Student: The starting design is a nanobody against a lambda phage tail tube protein N-terminal domain-containing protein, from a marine sediment metagenome.

The target sequence is: MAVSTATIGLGTLLQRDDGASGWDTITEITNLDGPSGSLDVIDVTHMESADNYREFIAGLLDGGEVSMELQWSPQTANQLLLLTDHQARTNQNWRIVTPAAIGLTWTFSGFVTAYSPASPVDGKNTCSATIKITGKPALA

The nanobody sequence is: QVQLVESGGGLVQVGGSLRLSCVVSGSVSNILEMGWYRQAPGKRREMVADILNNGYIDYAGSVKGRFTISRDNAKKTSYLQMNNVKPEDTGVYYCRLIDDDDYWGQGTQVTVSS

Co-folded model of the target and the binder:
């Protein structure tokens, strides 16, 4: 009998800057993934590379994306903020707050690049959304 | 349905203390967040303090160390203890609750007099 770390996402919240030095919590999130950062490497291999191996140098870091699934309830004010940011092409400030026992908070800027309501065959109304991170996400 | 009732506002002298209470009535299933915001006349609303169901607590920089937010889950109540108040703390204080929806109270006036 073990409660796996797979339940670690319970109590994790996504928040949007409310313009008042506080945050609006995005409600009804059923899944939250990311930030999914990456590092580019640049191939600098040449004909005289040692031992005929490829050679690389580091390129730019990319903060990646945050992906989410929601139970779609567009009548709630906070879910429509995702659509509002998407349509306005807003570079919005976001925060992912883990439970206090974990004690870590991601803070980042980004654009809602996808907002996709869906009606799956099983009848539940869901929505997927994606935030593309611009600049460096901070973890503290 | 869900109602937020603030109390404890009023007149307080600079350097004094005041305790605001927000009682939640009605059926709430899972309170994700309770918070306090304030608004002075002619100014935009600003966050004062926020407490999340995962234990995280956040304060505006201007009140950190002076104000304390707490919640009593059994009474469905949040509290804002305001110590060492300053004139800039004057405003209407609103209680906020988020469960599936985002609810606001009617507000309570706090006036800091010199």
């Amino acid at each position: 009998m073990a409660v796996s770390t797979a339940t670690i996402g319970l109590g994790t919240l996504l928040q949007r800057d409310d313009g008042a030095s506080g945050w609006d919590t995005i409600t009804e999130i059923t899944n939250l993934d990311g930030p999914s950062g990456s590092l580019d490497v640049i191939d600098v291999t040449h004909m005289e590379s040692a031992d005929n191996y490829r050679e690389f140098i580091a390129g730019l870091l990319d903060g990646g994306e945050v992906s989410m699934e929601l139970q779609w309830s567009p009548q709630t004010a906070n879910q429509l903020l995702l659509l509002t940011d998407h349509q306005a092409r807003t570079n919005q400030n976001w925060r992912i707050v883990t439970p206090a026992a974990i004690g870590l908070t991601w803070t980042f800027s980004g654009f809602v690049t996808a907002y996709s309501p869906a009606s799956p065959v099983d009848g539940k109304n869901t929505c997927s959304a994606t935030i593309k991170i611009t600049g460096k996400p901070a973890l503290a | 349905q869900v109602q937020l009732v603030e109390s404890g506002g009023g007149l307080v002298q600079v350097g004094g203390s005041l305790r605001l209470s927000c009682v939640v009535s009605g059926s709430v299933s899972n309170i994700l967040e309770m918070g306090w915001y304030r608004q002075a006349p002619g100014k935009r609303r600003e966050m004062v303090a926020d407490i999340l169901n995962n234990g995280y607590i956040d304060y505006a920089g201007s009140v950190k160390g002076r104000f304390t937010i707490s919640r009593d889950n059994a009474k469905k109540t949040s509290y804002l203890q305001m110590n060492n108040v300053k004139p800039e703390d004057t405003g209407v204080y609103y209680c906020r609750l988020i469960d599936d929806d985002d609810y606001w109270g009617q507000g309570t006036q706090v006036t800091v007099s010199s």

How does it sit?

Tutor: Every structure and binding effect here, however believable, is computed rather than measured. Numbering runs sequentially along each chain, without an antibody scheme.

The binder's CDR2 lies against target Leu13 and Val97, with binder Asn54 hydrogen-bonding to the target backbone and binder Asp58 pairing with target Arg95. Framework residues Tyr37, Arg44 and Met47 hold the target loop from Asp18 to Gly22. In CDR1, Glu33 hydrogen-bonds to target Thr25. In CDR3, Arg96 pairs with target Asp24, while Asp100 and Asp102 sit near the target's like-charged Glu28 and Asp24.

Student: What does p.Asp99Glu do, in CDR3?

Tutor: It is predicted to be harmless, with no clear gain. Either acid only grazes target Thr27, so the extra length probably has little to act on. The starting sequence remains the working design.

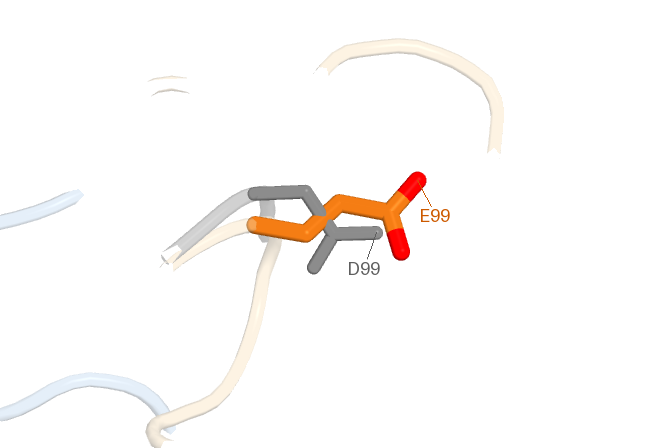
Close-up of p.Asp99Glu, with the old side chain gray and the new one orange; target residues, blue in these views, are too distant to appear here. Each close-up shows one of several predicted models, with close polar atoms joined by dashes; some don't hold up in repeat predictions, and the text doesn't count them.

Student: And p.Asn54Glu, in CDR2?

Tutor: That is a large predicted loss. Asn54 hydrogen-bonds to the backbone of target Gly11, Val97, Thr98 and Ala100, and rests against Pro99. With glutamate, no reliable pose emerges. A charged side chain that cannot donate hydrogen bonds may be a poor match for this backbone-lined site.

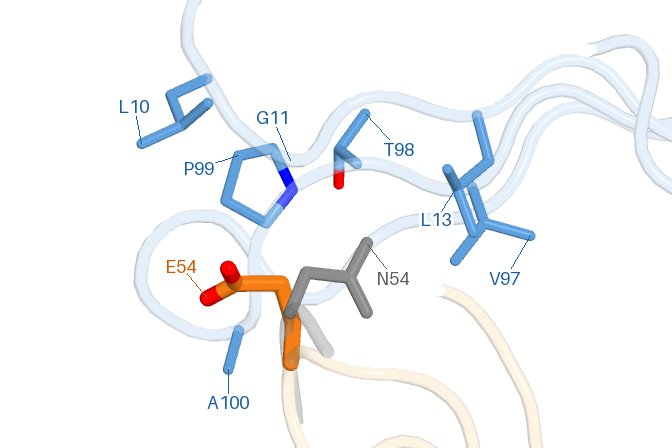
The p.Asn54Glu mutation near target Gly11 and Val97 to Ala100.

Student: What about the opposite charge, p.Asn54Arg?

Tutor: It too is predicted to be very damaging, and the binder cannot be placed with confidence. Arginine does donate hydrogen bonds, so the shared problem may be putting a long, charged side chain here. Asn54 stays.

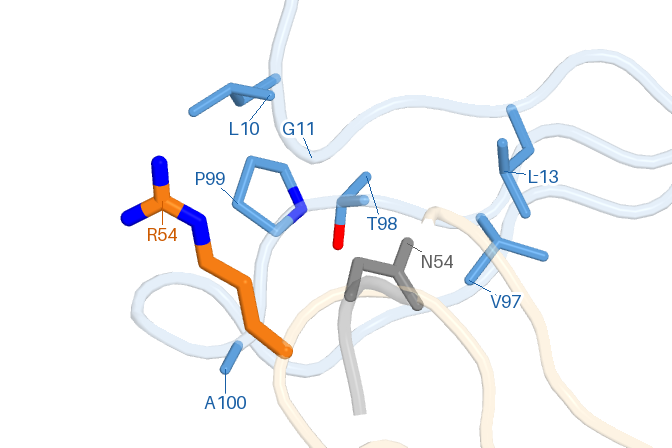
The p.Asn54Arg mutation beside target Gly11, Thr98 and Pro99.

Student: How does p.Arg96Ala fare, in CDR3?

Tutor: The variant is far less likely to bind, by the model. Arg96 forms a salt bridge with target Asp24 and a hydrogen bond to the backbone of target Trp23. Alanine's methyl group can supply neither, and no convincing pose remains, which suggests the arginine is an anchor.

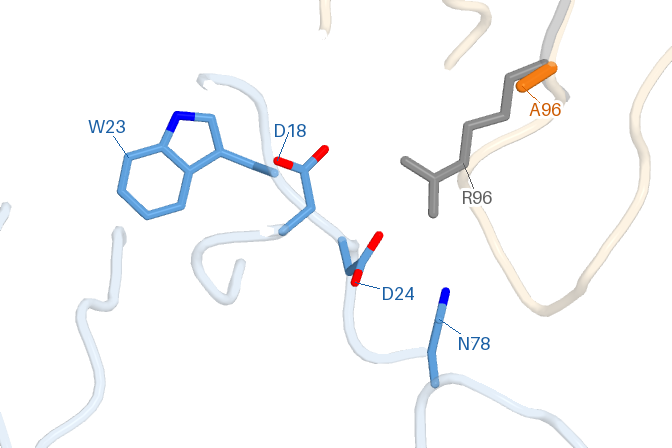
The p.Arg96Ala variant laid onto the earlier pose, with target Asp18, Trp23 and Asp24.

Student: What happens with p.Asn53Ile and p.Asp100Arg together?

Tutor: The pair is a predicted gain and becomes the working design. In CDR2, Asn53 brushes target Leu13, and isoleucine brushes Leu10 as well. In CDR3, arginine replaces a like-charge encounter with target Glu28 by a salt bridge, although binder Arg44 loses its bond to target Gly19. Both mutations look chemically sensible, but neither can be credited alone.

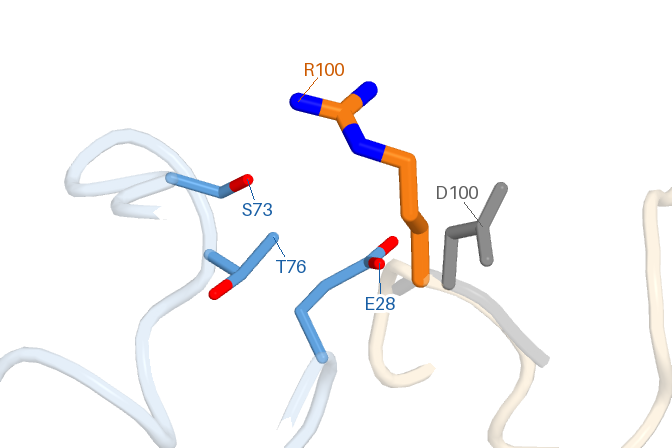
The p.Asp100Arg mutation with target Glu28, Ser73 and Thr76.

Student: On that background, what about p.Asn54Tyr with p.Asp99Asn?

Tutor: They are predicted to be tolerated, without improving on the working design. Tyr54 keeps a hydrogen bond to the backbone of target Gly11 and lies against Gly11, Thr98 and Pro99, while Asn99 still only skims target Thr27. The neutral ring may repay lost hydrogen bonds through packing, so bulk alone seems not to explain the results with charged residues at 54.

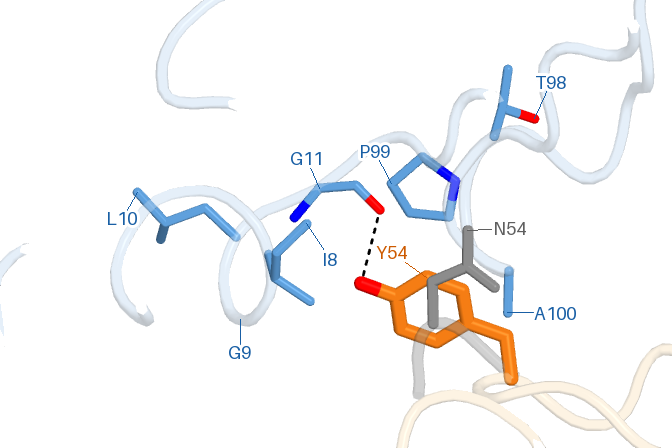
The p.Asn54Tyr mutation among target Gly11, Thr98 and Pro99.

Student: And p.Arg100Pro?

Tutor: This is predicted to be very harmful. Arg100 lies against target Glu28 and pairs with its charge, whereas the proline variant has no dependable pose. Proline also restricts the backbone and removes its amide hydrogen, so the cause could be the shape of CDR3 rather than the missing charge.

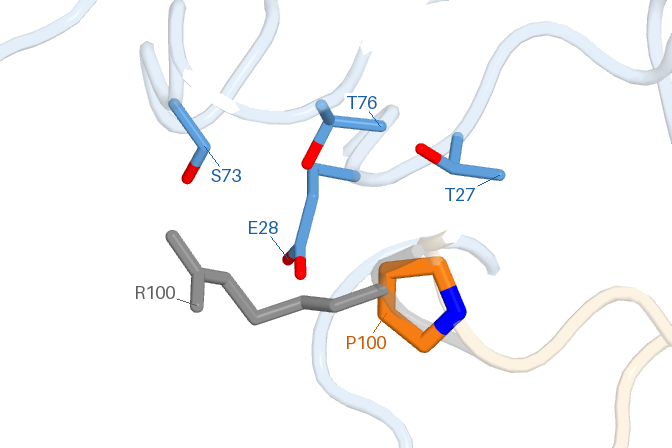
The p.Arg100Pro mutation near target Thr27, Glu28 and Thr76.

Student: What does p.Ile53Tyr do?

Tutor: The variant is predicted to bind more tightly, and it becomes the working design. Isoleucine hardly reaches target Leu10 and Leu13; tyrosine packs against both and hydrogen-bonds to the backbone of Leu10 and Gly11. A ring with a polar tip seems to suit leucines bordered by exposed backbone. Binder Leu52 and Asn54 give up some contacts, while binder Ile98 gains packing on target Thr25 and Arg100 gains a backbone hydrogen bond to target Thr27.

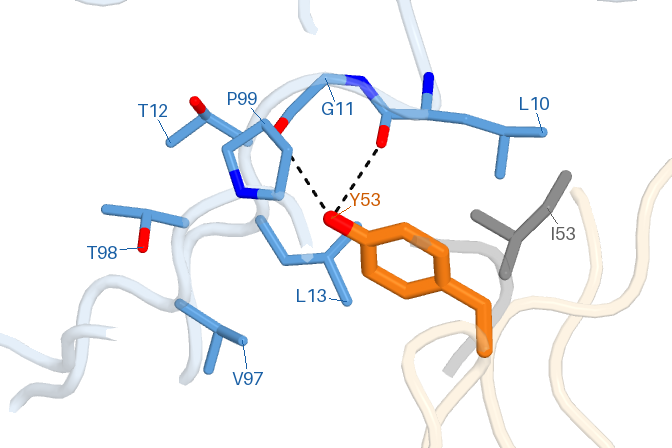
The p.Ile53Tyr mutation beside target Leu10, Gly11 and Leu13.

Student: How about p.Glu33Gln, in CDR1?

Tutor: It is predicted to be advantageous and is carried forward. In the working design, Glu33 hydrogen-bonds to target Gln15 and Thr25. Glutamine keeps the Thr25 bond and exchanges the other for one to the backbone of target Trp23. The amide can donate as well as accept, and it removes a negative charge facing an acidic stretch of the target; either could help.

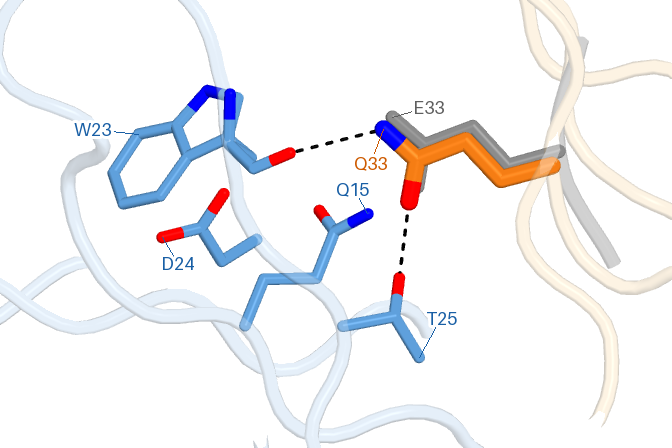
The p.Glu33Gln mutation with target Gln15, Trp23, Asp24 and Thr25.

Student: What comes of p.Tyr53Arg with p.Tyr56Thr, both in CDR2?

Tutor: Together they are predicted to be neutral, so both tyrosines stay. Arg53 rests on target Leu10, replacing tyrosine's contacts with Gly11 and Leu13. Tyr56 packs against target Thr105, while threonine just grazes Val97. Binder Gln33 and Leu52 pick up contacts with target Gln15, which may offset those losses.

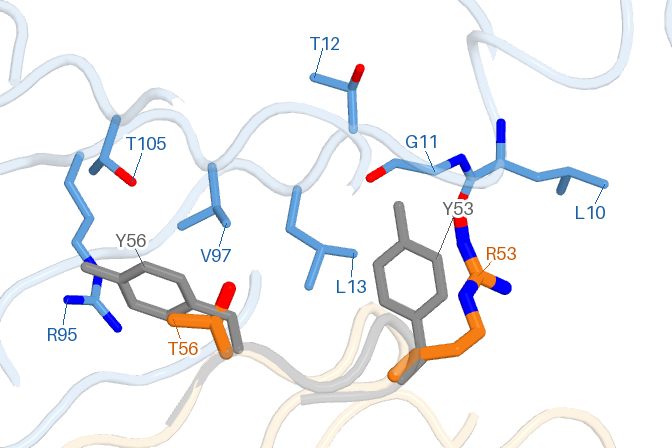
The p.Tyr53Arg and p.Tyr56Thr mutations with target Leu10, Leu13, Val97 and Thr105.

Student: And p.Leu32Ile, in CDR1?

Tutor: No real change is predicted, and leucine is kept. Both isomers pack against target Leu13, so this hydrophobic contact appears indifferent to where the side chain branches.

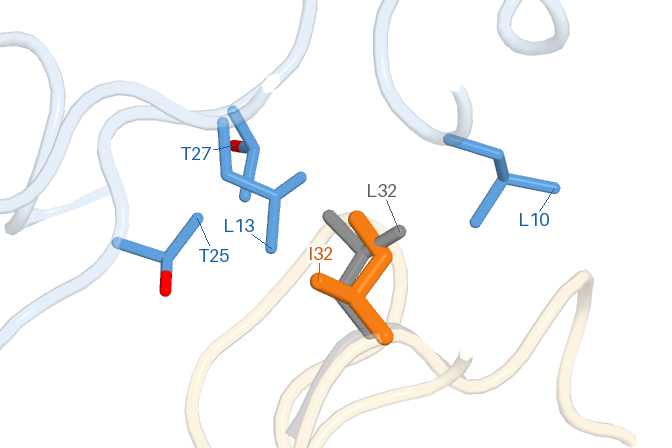
The p.Leu32Ile mutation near target Leu10 and Leu13.

Student: What about p.Arg100Pro combined with p.Asp102Gly?

Tutor: That variant is predicted to bind much more weakly. Proline touches target Thr27 and Thr76 and makes a backbone hydrogen bond to Asn78, but arginine's backbone bond to Thr27 and packing on Glu28 are gone. Gly102 removes a like charge near target Asp24, while binder Arg96 loses a salt bridge that it makes to target Asp18 in the working design. Proline is the likelier cause, given its earlier effect alone; glycine's own effect is unknown.

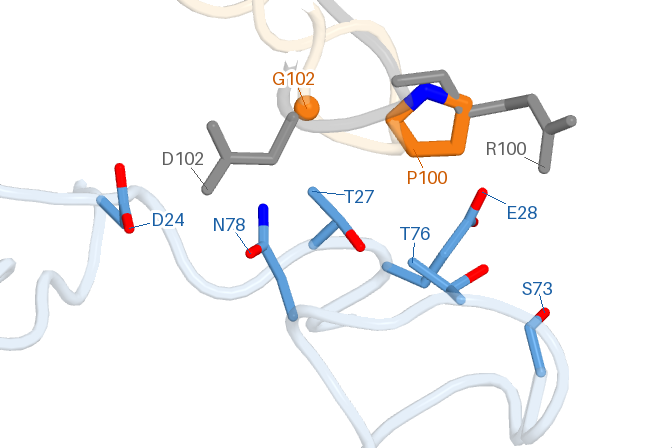
The p.Arg100Pro and p.Asp102Gly mutations with target Asp24, Thr27, Glu28 and Asn78.

Student: How does p.Arg96Thr do?

Tutor: The predicted loss is large, with no trustworthy pose. Arg96 here bridges target Asp18 and Asp24 and bonds to the Trp23 backbone. Threonine is polar but, like alanine, presumably lacks the reach and charge for that job.

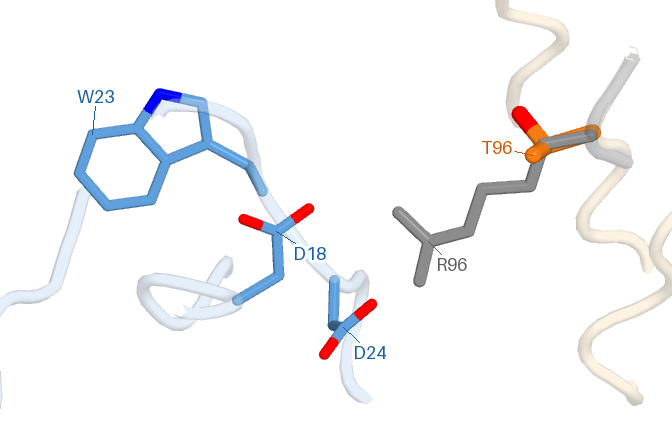
The p.Arg96Thr mutation facing target Asp18, Trp23 and Asp24.

Student: And p.Asp99Tyr?

Tutor: It is predicted to be tolerated but brings no advantage, so Asp99 stays. Even this large ring scarcely meets target Thr27, consistent with a position at the edge of the interface.

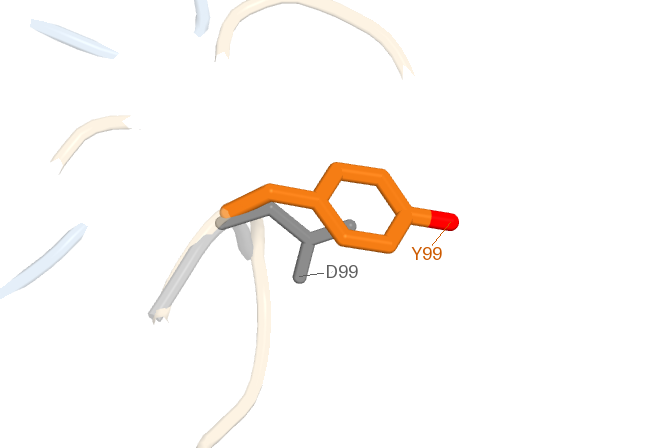
Close-up of p.Asp99Tyr, with no target residue near enough to be drawn.

Student: What do p.Gln33Phe and p.Arg96Ile do together?

Tutor: By the model, they make the binder far less likely to bind. It shifts to a different pose, with Phe33 against target Leu13 and Thr25, and Ile96 against target Thr27. Hydrophobic contacts replace glutamine's hydrogen bonds and arginine's salt bridges. Losing Arg96 may be explanation enough, so this says little about phenylalanine itself.

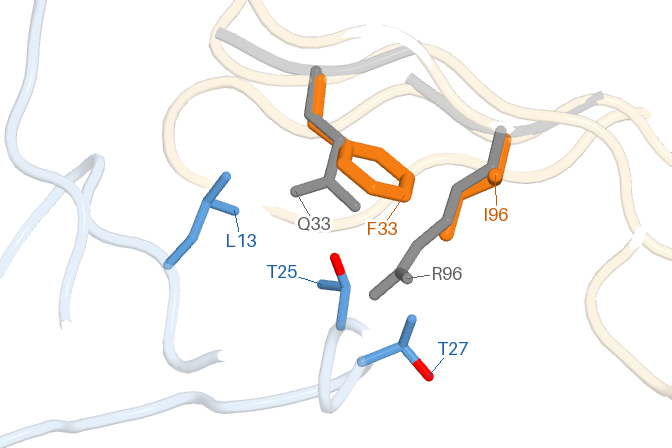
The p.Gln33Phe and p.Arg96Ile mutations, with the old binder laid onto the new pose near target Leu13, Thr25 and Thr27.

Student: What about p.Tyr53Lys with p.Ile98His?

Tutor: This pair is predicted to be harmful. Lys53 finds no stable contact, giving up tyrosine's hold on target Gly11 and Leu13. In CDR3, His98 trades packing on target Thr25 for hydrogen bonds to its backbone and to target Asn78. Binder Arg96 also loses its bridge to target Asp18. The lost packing may outweigh the new bonds, but the two mutations cannot be separated.

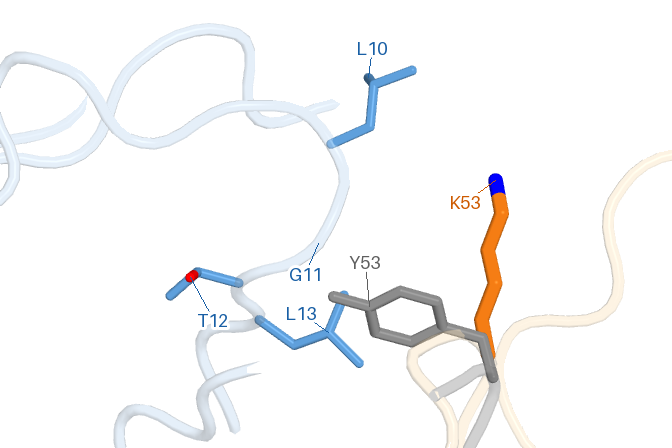
The p.Tyr53Lys mutation beside target Leu10, Gly11 and Leu13.

Student: And p.Tyr56Ser with p.Asp99Arg?

Tutor: They are predicted to be severely damaging, leaving no credible pose. Serine drops the ring that lies on target Thr105, and arginine reverses a charge that only skirts target Thr27. Yet threonine at 56 is tolerated in another pairing, as are several residues at 99, so the contacts do not explain a loss this large.

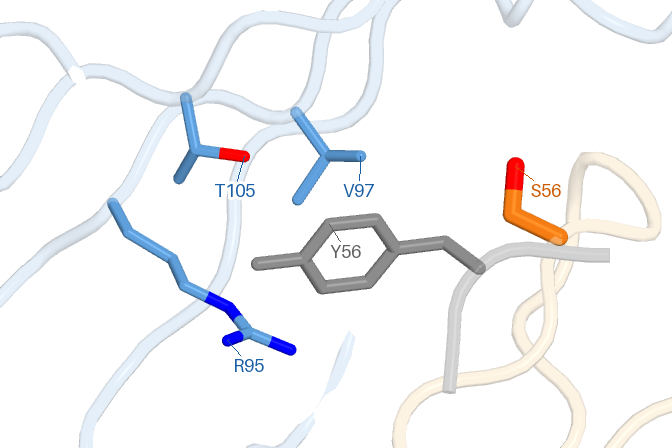
The p.Tyr56Ser mutation near target Arg95, Val97 and Thr105.

Student: What does p.Arg100Glu do?

Tutor: It is predicted to be harmless, though no improvement, and arginine stays. Glutamate loses the packing on target Glu28 and Thr76 and puts a like charge beside Glu28, but keeps the backbone hydrogen bond to target Thr27. Set against proline, this suggests that the backbone at 100 matters more than the charge. It also cautions against crediting the earlier paired gain to a salt bridge.

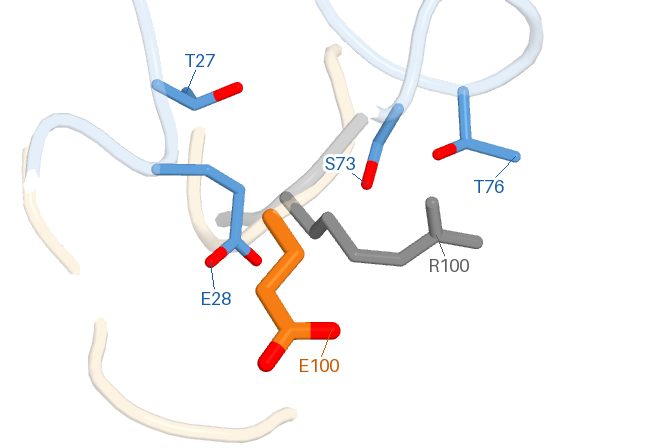
The p.Arg100Glu mutation with target Thr27, Glu28 and Thr76.

Student: Which design comes out best overall?

Tutor: The one carrying p.Glu33Gln, p.Asn53Tyr and p.Asp100Arg. It is predicted to bind much more tightly than the start, although its modelled interface is only moderately certain.

Its sequence is: QVQLVESGGGLVQVGGSLRLSCVVSGSVSNILQMGWYRQAPGKRREMVADILYNGYIDYAGSVKGRFTISRDNAKKTSYLQMNNVKPEDTGVYYCRLIDRDDYWGQGTQVTVSS

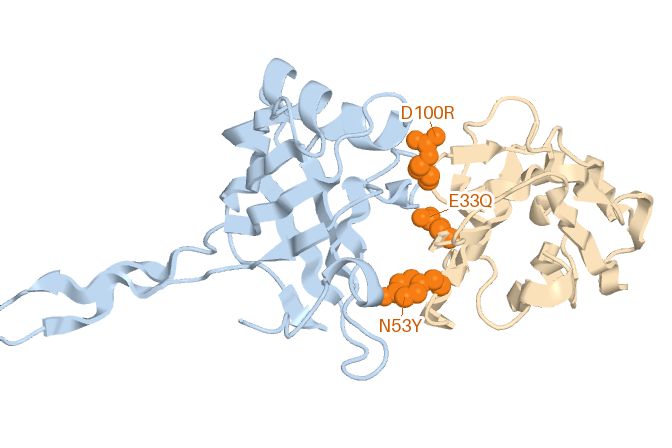
The whole final complex, with the target pale blue, the binder pale orange and the side chains that differ from the start as orange spheres.

Student: So what does this target want from a binder?

Tutor: The predictions favor arginine at binder position 96, reaching target Asp18, Asp24 and the Trp23 backbone; every variant replacing it is a large predicted loss. They favor glutamine over glutamate at 33, bonding to target Trp23 and Thr25, and tyrosine at 53, against target Gly11 and Leu13. Position 54 suits a neutral residue that can hydrogen-bond to the target backbone, such as asparagine or perhaps tyrosine.

Leucine or isoleucine serves at 32, and 99 accepts several side chains. The framework contacts with target Asp18 to Gly22, and binder Asp58's bridge to target Arg95, persist in the best design, though no variant mutates those binder residues.

The predictions argue against charge at 54 and proline at 100, where either arginine or glutamate will do. They also disfavor Lys53 with His98, and Ser56 with Arg99, without showing which partner is responsible.